# Nanobody variants against the putative gene 57 protein

Target, the putative gene 57 protein: MTLFIAGVTLEEVREATVSALFVKLEQEKKALYLGAGSEDSLNLCKSTLDKVQEDYPLDDMEKDYLRDLLQFWLSRLFLGDGFEGEIPDSSEDLRRTATTAFTYTAAIRHYCM

Starting nanobody, numbered sequentially along the chain: QVQLVETGGGLVQPGGSLRLSCTASGYTFSSSFMNWVRQAPGKGLEWLSGIGGRTGMAYYVDSVKGRFTISRDNAKNTLYLQMNSLQPDDTAVYFCARLDDTSLLSIRLYWGQGTQVTVSS

A model of the two together, with the target as the first chain:
């Protein structure tokens, strides 16, 4: 499932991301948003970052904060129960978190690493 | 060579406190996000807390928020976990951990031998 940012609502992105996240995490952890599977998906994330930075430029502190969020997200997935054992009481909270993390994960990889 | 060494565990009564330490070497500790995790007997790994390298911002799982405090001393390459109001179900081996995401195709996980914490009357 391809994540779309431009031309779609944040809710649509969140729903697509959460659905893909539940199916993909154990199978293709690196393919969905970490650059393992698709040049088209990576290019979309890079284009989205460029557009976000034009509208909402990020300073060094904001970039450091996004690096923290990436590490926090990845650490919970790889060093703990992740989403499999601790899905929040509301699936909307999970979807919102995952959509934000996927969007900024691709941006942080392209921009900061 | 990445090395993490946990110390400070022990036996404590319910309601008691302990402070764990983790000394790190082999990487740039001061800019690295660091984590505490634990493994109770017969159970899986549980993420507890993390702290940013440059930001110093701390993150907690809800079950320990308010009782546990993560901190770091970058000059000593040392990570800490202050644990207060300990209860028997906090009994576990505690590990400090690093997730190296330099290559997303080859994520690496590091932790030490762990330190035993036992909360019992």
């Amino acid at each position: 499932m391809t994540l779309f940012i431009a031309g779609v609502t944040l809710e649509e992105v969140r729903e697509a991301t959460v659905s893909a996240l539940f199916v993909k995490l154990e199978q293709e952890k690196k393919a969905l948003y970490l650059g393992a599977g698709s040049e088209d998906s990576l290019n979309l994330c890079k284009s989205t970052l460029d557009k976000v930075q034009e509208d909402y430029p990020l300073d060094d502190m904001e970039k450091d904060y996004l690096r923290d969020l990436l590490q926090f997200w990845l650490s919970r997935l790889f060093l703990g129960d992740g989403f499999e054992g601790e899905i929040p009481d509301s699936s909307e909270d999970l979807r919102r978190t995952a959509t934000t993390a996927f969007t900024y994960t691709a941006a942080i990889r392209h921009y900061c690493m | 060579q990445v090395q993490l060494v946990e110390t400070g565990g022990g036996l404590v009564q319910p309601g008691g406190s302990l402070r764990l330490s983790c000394t790190a070497s082999g990487y740039t500790f001061s800019s690295s996000f660091m984590n505490w995790v634990r493994q109770a007997p017969g159970k899986g790994l549980e993420w507890l807390s993390g702290i940013g390298g440059r930001t110093g911002m701390a993150y907690y799982v809800d079950s320990v928020k308010g009782r546990f405090t993560i901190s770091r001393d970058n000059a000593k390459n040392t990570l800490y976990l202050q644990m207060n109001s300990l209860q028997p179900d906090d009994t576990a081996v505690y590990f400090c951990a690093r997730l190296d995401d330099t290559s997303l195709l080859s994520i690496r996980l590091y932790w030490g031998q762990g330190t035993q914490v036992t909360v019992s009357s």

All structures and binding outcomes described here are computed predictions, not measurements.

## Phe33 to Thr

The starting nanobody is the first baseline. Its Phe33, in CDR1, rests against the target's helical Asp68, Gln71 and Phe72. What consequence does changing it to Thr have for predicted binding?

Result: Binding is predicted to weaken. The variant cannot be placed reliably on the target, perhaps because Thr is too small to cover the surface under the ring.

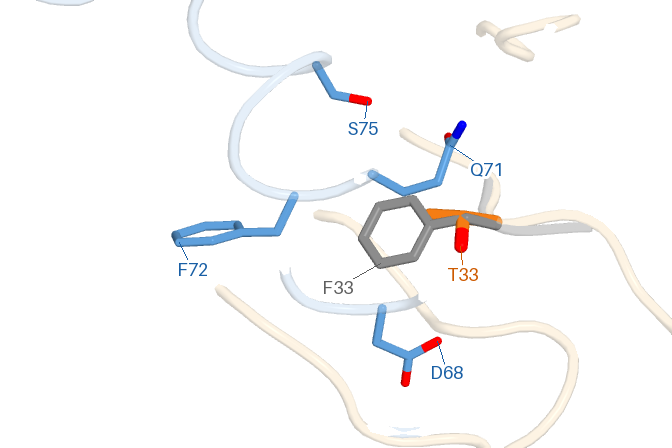
Phe33 to Thr on the baseline pose, with the old side chain gray, the new one orange, and target Asp68, Gln71, Phe72 and Ser75 blue. Here and below, any dashes link polar atoms that lie close in one sampled model; only those that persist from model to model count as bonds in the text.

## Asn35 to Phe

The binder's Asn35, in CDR1, hydrogen-bonds to target Ser75 and touches Leu79. Is the Phe variant an improvement or a regression over the baseline?

Result: A predicted regression, with no dependable binding geometry. Phe cannot make the hydrogen bond, and its ring may crowd the site.

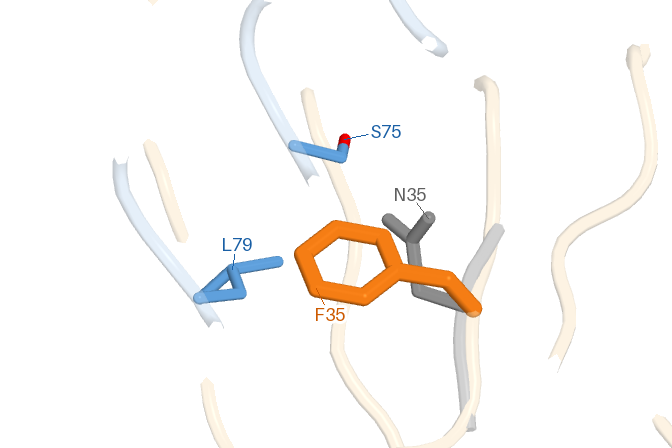
Asn35 to Phe on the baseline pose, with target Ser75 and Leu79.

## Ser103 to Asp

Ser103, in the binder's CDR3, has no consistent contact with the target. Is Asp a favourable change here?

Result: Yes, predicted binding is far better, and this variant becomes the baseline. Asp103 only grazes target Arg109, but the pose shifts. Binder Phe33 trades target Asp68 for Ser75, and binder Leu104 reaches target Thr105. Binder Trp47 loses target Ser75, and binder Leu99 loses its backbone hydrogen bond to target Gln71. Attraction to the positive Arg109 may help settle the loop, though so light a contact does not explain the size of the gain.

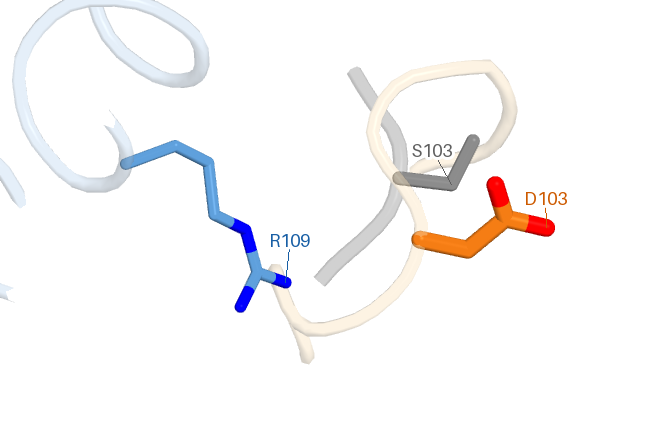
Ser103 to Asp beside target Arg109, with the old binder laid onto the new pose.

## Arg54 to Ser and Asp101 to Ile

Binder Arg54, in CDR2, forms a salt bridge with target Asp64. Binder Asp101, in CDR3, forms another with target Arg67 and hydrogen-bonds to Gln71. What happens to binding when they become Ser and Ile, respectively?

Result: Predicted binding becomes much weaker. Ser54 still touches Asp64 and hydrogen-bonds to Arg67, while Ile101 lies against Gln71. Losing both charge pairs is the likely cost, though this variant cannot apportion it.

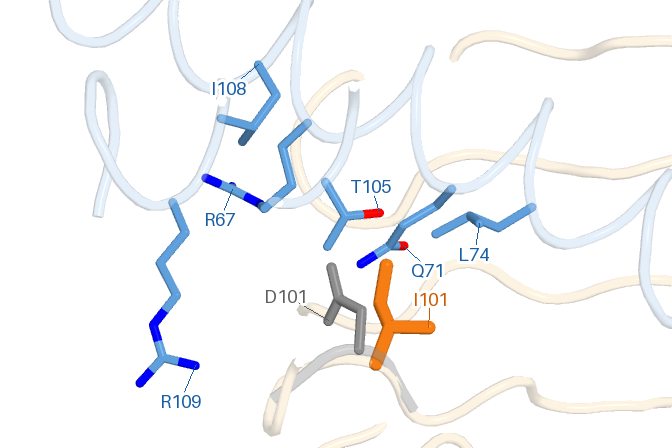
Asp101 to Ile, with target residues including Arg67, Gln71 and Leu74.

## Gly52 to His

Gly52, in the binder's CDR2, makes only glancing contact with target Asp68. Does His improve on the baseline or fall behind it?

Result: It is predicted to fall far behind, and its position on the target is uncertain. There is probably too little room for a ring between this loop and the target helix.

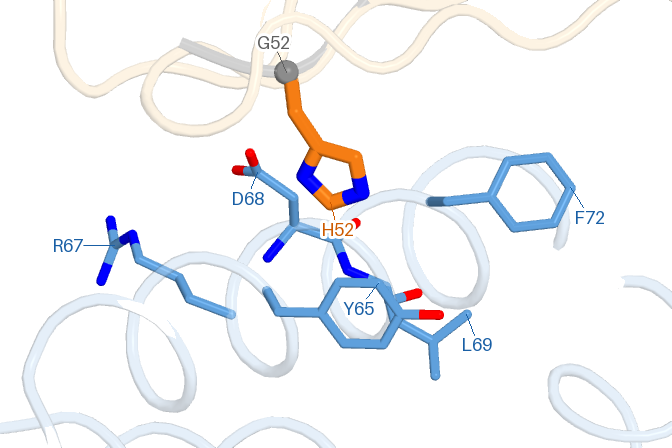
Gly52 to His on the baseline pose, with target residues including Tyr65, Asp68 and Phe72.

## Leu99 to Trp and Leu105 to Trp

In the binder's CDR3, Leu99 sits against target Leu74 and Phe78, while Leu105 brushes target Phe102. Is it favourable to make both Trp?

Result: No, the prediction is strongly unfavourable, and no trustworthy complex emerges. Trp may be too bulky for the hydrophobic patch at position 99, but either change could be responsible.

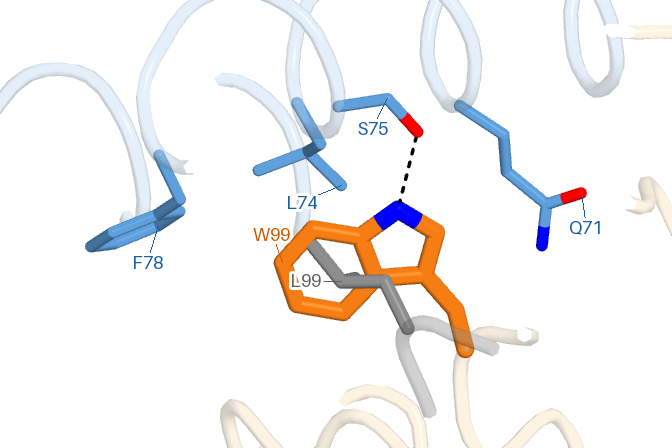
Leu99 to Trp, with target Gln71, Leu74, Ser75 and Phe78.

## Phe33 to Leu and Thr102 to Tyr

Binder Phe33 now contacts target Gln71, Phe72 and Ser75, with a backbone hydrogen bond to Gln71. Thr102, in CDR3, has a backbone hydrogen bond to target Arg109. How do Leu at 33 and Tyr at 102 affect binding?

Result: Binding is expected to be much weaker, and the new contacts cannot be assigned reliably. Loss of the flat ring at 33 would fit the earlier Thr result, although Tyr102 could also disturb CDR3.

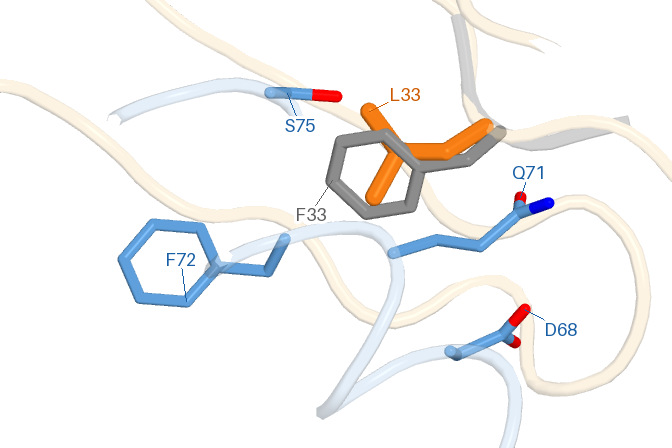
Phe33 to Leu on the baseline pose, with target Asp68, Gln71, Phe72 and Ser75.

## Asp101 to Leu

Binder Asp101, the partner of target Arg67 and Gln71, changes alone to the similarly sized but nonpolar Leu. Is this an improvement or a regression?

Result: A regression in predicted binding. Leu101 meets target Leu74, and binder Leu99 gains contact with target Ser75. The added packing apparently does not repay the lost salt bridge and hydrogen bond.

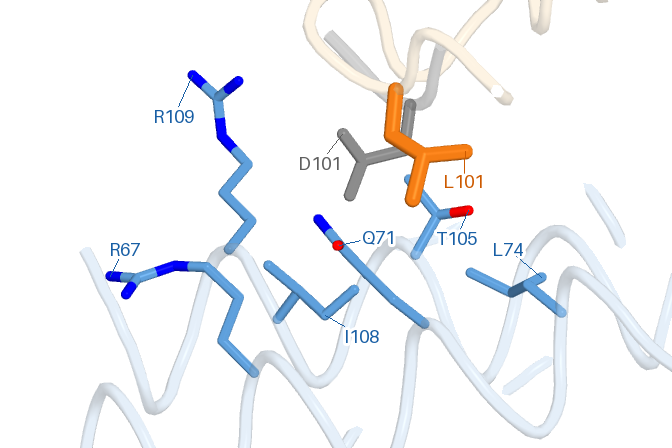
Asp101 to Leu, with target residues including Arg67, Gln71 and Leu74.

## Leu105 to Phe

The binder's Leu105, in CDR3, only just reaches target Phe102. Would Phe be a favourable replacement?

Result: It is predicted to be neutral, so the baseline keeps Leu. Phe105 makes fuller contact with Phe102, and binder Phe33 regains target Asp68. The contacts do not explain why no benefit follows.

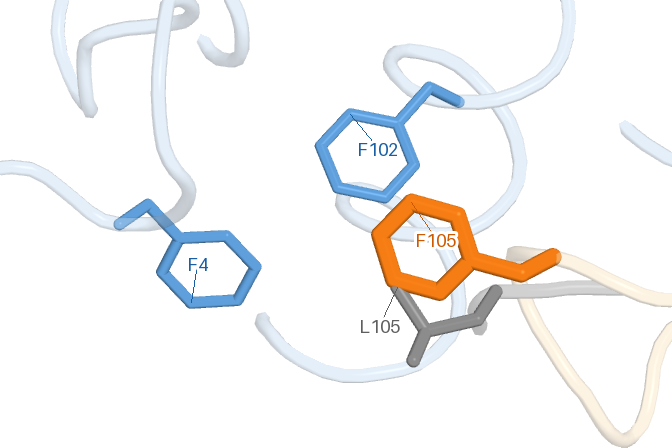
Leu105 to Phe, with target Phe4 and Phe102.

## Arg54 to Ser and Thr102 to Glu

Binder Arg54 pairs with target Asp64, and binder Thr102 has its backbone hydrogen bond to target Arg109. What consequence do Ser at 54 and Glu at 102 have?

Result: Modelled binding becomes weaker. Ser54 touches Asp64 without a salt bridge, and Glu102 keeps the backbone bond but forms no charge pair with Arg109. The missing bridge is a plausible cause, though neither change is tested alone.

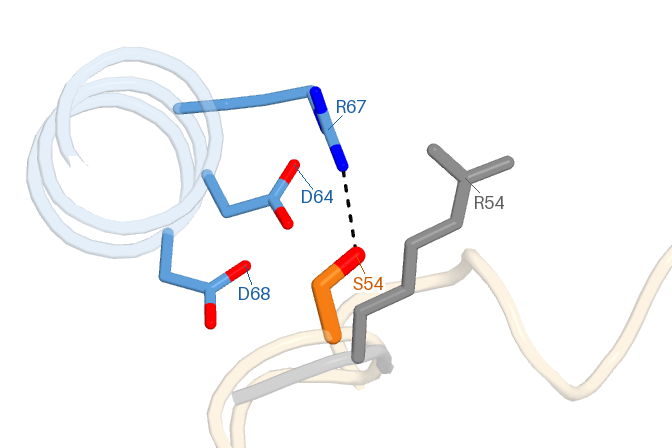
Arg54 to Ser, with target Asp64, Arg67 and Asp68.

## Arg54 to Ser and Asp101 to Leu

The binder's Arg54 and Asp101 pair with the target's Asp64 and Arg67, respectively. Is a variant with Ser54 and Leu101 a step forward or back?

Result: A large step back in predicted binding, with no well-defined pose. Leu101 alone costs less, which suggests that Arg54 helps hold the binder in place, at least once Asp101 is gone.

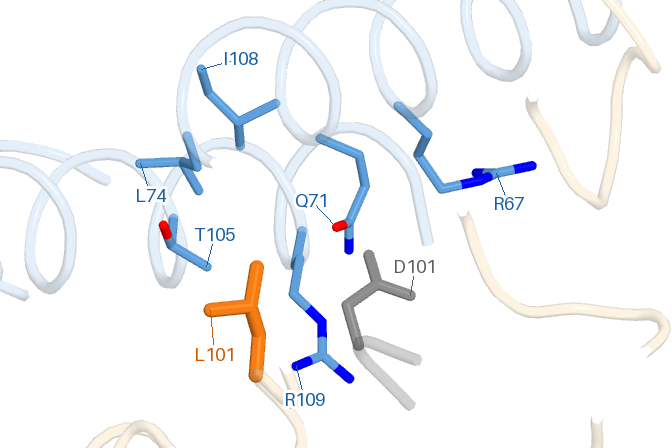
Asp101 to Leu in the double variant, with target residues including Arg67, Gln71 and Leu74.

## Leu99 to Val and Leu109 to Thr

In the binder's CDR3, Leu99 contacts target Leu74 and Phe78, and Leu109 contacts target Phe78 and Leu79. Is shortening them to Val and Thr, respectively, favourable?

Result: Yes, predicted binding improves, and both changes enter the baseline. Val99 touches target Leu74, Ser75, Phe78 and Leu79 and makes a backbone hydrogen bond to Gln71, while Thr109 keeps only Leu79. Binder Phe33 gains target Asp68, whereas binder Trp47 loses Leu79 and binder Thr55 loses a backbone hydrogen bond to Asp68. Compact, beta-branched side chains may let CDR3 sit closer to the helix, but the credit belongs to the pair.

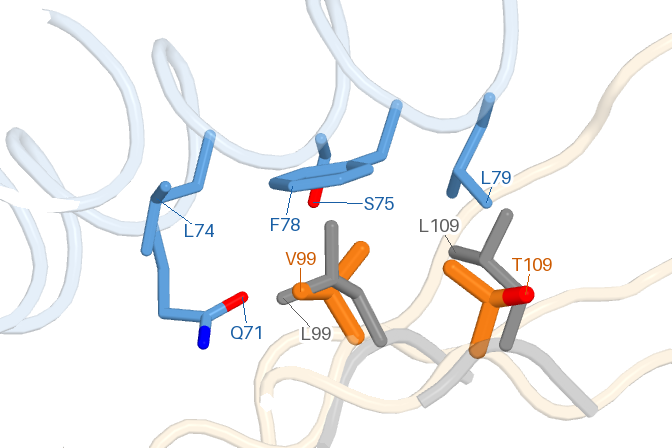
Leu99 to Val and Leu109 to Thr, with target Gln71, Leu74, Ser75, Phe78 and Leu79.

## Gly52 to Asp and Val99 to Leu

Binder Gly52 skims target Asp68, while binder Val99 lies along the target helix between Gln71 and Leu79. What do Asp at 52 and Leu at 99 do to binding?

Result: Predicted binding becomes much weaker, and the pose is different. Asp52 forms a salt bridge with target Arg109, and Leu99 moves to target Phe102, Thr105 and Ala106. Earlier baselines accommodate Leu99, so crowding or repulsion between Asp52 and Asp68 is a reasonable but unproven explanation.

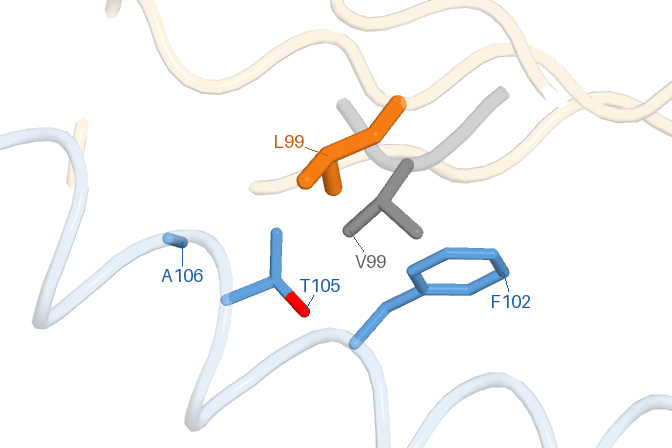
Val99 to Leu near target Phe102, Thr105 and Ala106, with the old binder laid onto the new pose.

## Phe33 to Val and Val99 to Trp

Binder Phe33 covers target Asp68, Gln71, Phe72 and Ser75, and binder Val99 continues along the helix to Leu79. Is a variant with Val33 and Trp99 an improvement or a regression?

Result: A large predicted regression, without a credible placement on the target. A gap at 33 and crowding at 99 would each fit the earlier variants, and their effects cannot be separated here.

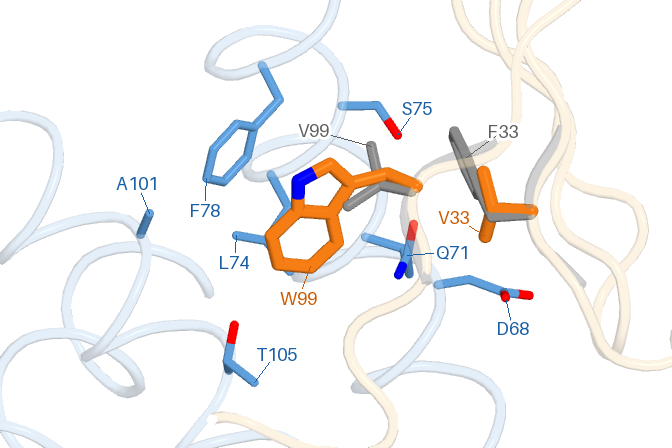
Phe33 to Val and Val99 to Trp on the baseline pose, with target residues including Gln71, Leu74, Ser75 and Phe78.

## Asp101 to Lys

Binder Asp101 retains its bonds to target Arg67 and Gln71 and now also touches target Ile108. Is reversing its charge with Lys favourable?

Result: No, it is predicted to be highly unfavourable. The pose shifts, Lys101 lies against target Thr105, and binder Val99 loses its backbone hydrogen bond to Gln71. Repulsion from Arg67 may explain why Lys appears more costly than the uncharged Leu.

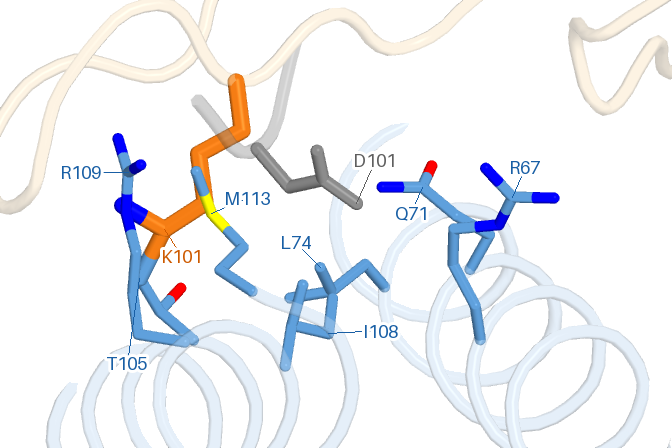
Asp101 to Lys, with target residues including Arg67, Gln71, Thr105 and Ile108.

## Ile107 to Tyr

Ile107, in the binder's CDR3, rests on target Phe78 and Ala101. What consequence does Tyr have for binding?

Result: Essentially none is predicted, and Ile stays. Tyr107 keeps both contacts, adds target Phe102 and Thr105, and hydrogen-bonds to the Phe102 backbone. Binder Asp101 also gains packing against target Gln71. The cost of burying a larger, more polar group may offset these additions.

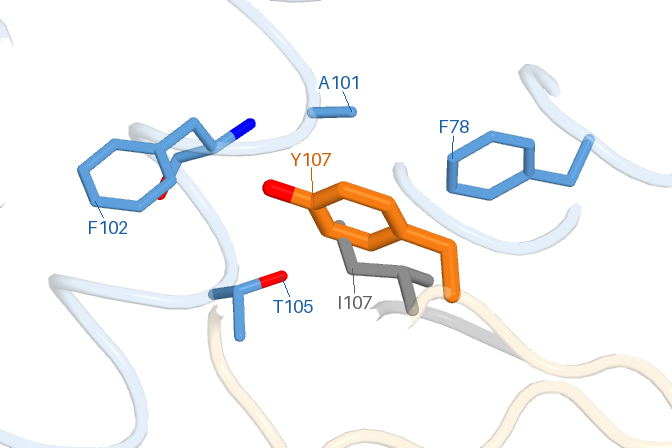
Ile107 to Tyr, with target Phe78, Ala101, Phe102 and Thr105.

## Arg54 to Tyr and Met57 to Arg

In the binder's CDR2, Arg54 pairs with target Asp64 but lies near the like-charged Arg67, and Met57 touches target Tyr65. Do Tyr54 and Arg57 improve on the baseline or set it back?

Result: They set predicted binding back. Tyr54 contacts Asp64 and Arg67, and both it and binder Thr55 gain backbone hydrogen bonds to target Asp68. Arg57 leaves Tyr65 and hydrogen-bonds to target Ser41. Losing the salt bridge, the Met packing or both probably outweighs the new bonds.

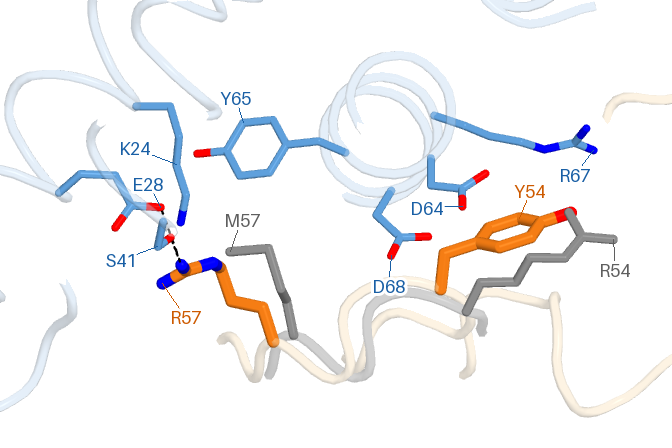
Arg54 to Tyr and Met57 to Arg, with target residues including Ser41, Asp64, Tyr65, Arg67 and Asp68.

## Tyr59 to Phe

Tyr59, in the binder's CDR2, lies against target Lys24 and Phe72. Is Phe, which lacks only the hydroxyl, a favourable change?

Result: Yes, binding is predicted to strengthen, and Phe59 joins the baseline. The ring keeps Phe72 and exchanges Lys24 for target Leu69. Binder Thr55 regains its backbone hydrogen bond to target Asp68, which binder Met57 now touches too, and binder Arg54 no longer sits close to the charge of target Arg67. Without the hydroxyl, the ring probably settles better into this hydrophobic patch and lets CDR2 adjust.

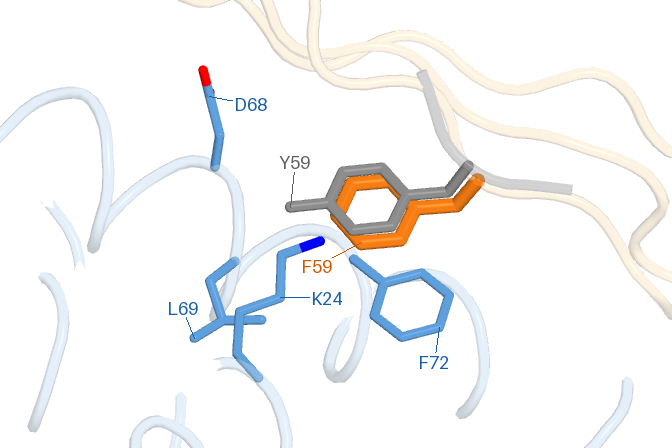
Tyr59 to Phe, with target Lys24, Asp68, Leu69 and Phe72.

## Val99 to Ala

Binder Val99 touches target Leu74, Ser75, Phe78 and Leu79 and has a backbone hydrogen bond to Gln71. How does trimming it to Ala affect binding?

Result: Computed binding becomes much weaker. The pose shifts and Ala99 keeps only Leu79. Binder Phe33 gains a backbone hydrogen bond to Gln71, but target Arg67 loses its salt bridge with binder Asp101 and meets the like-charged binder Arg54. Binder Val37 and Met57 lose target Leu79 and Asp68, respectively. Ala seems too small to keep CDR3 seated.

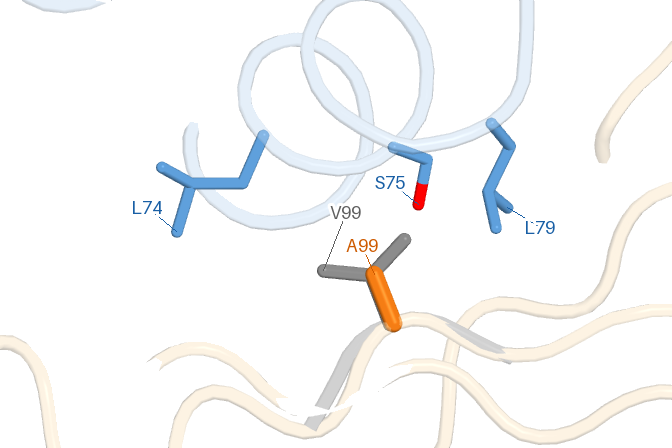
Val99 to Ala near target Leu74, Ser75 and Leu79, with the old binder laid onto the new pose.

## What this target wants from a binder

The best design carries Tyr59 to Phe, Leu99 to Val, Ser103 to Asp and Leu109 to Thr. It is predicted to bind far better than the start, and its interface is modelled with confidence.

Its sequence: QVQLVETGGGLVQPGGSLRLSCTASGYTFSSSFMNWVRQAPGKGLEWLSGIGGRTGMAFYVDSVKGRFTISRDNAKNTLYLQMNSLQPDDTAVYFCARVDDTDLLSIRTYWGQGTQVTVSS

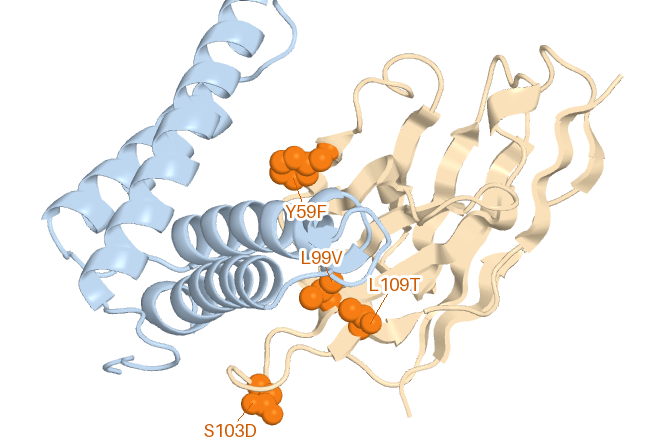
The whole final complex, with the target pale blue, the binder pale orange, and side chains that differ from the start as orange spheres.

The predictions favour close hydrophobic packing along the target's helical surface from Asp68 to Leu79. On the binder, that means Phe33 and Phe59 against target Phe72, and a compact Val99, accompanied by Thr109, against the patch formed by target Leu74, Phe78 and Leu79. Framework residues Val37, Trp47 and Trp111 extend this surface, while binder Leu104 reaches the target's helical stretch from Phe102 to Arg109.

Around this core, the predictions favour matched polar groups: binder Asp101 for target Arg67 and Gln71, Asp103 near target Arg109, Asn35 for target Ser75 and, on less direct evidence, Arg54 beside target Asp64.

They argue against smaller non-aromatic residues at binder position 33, Phe at 35, Ala and probably Trp at 99, and nonpolar or positive side chains at 101. Position 52 appears best left as Gly. Aromatic rings at 105 and 107 are tolerated, but their extra contacts bring no predicted gain.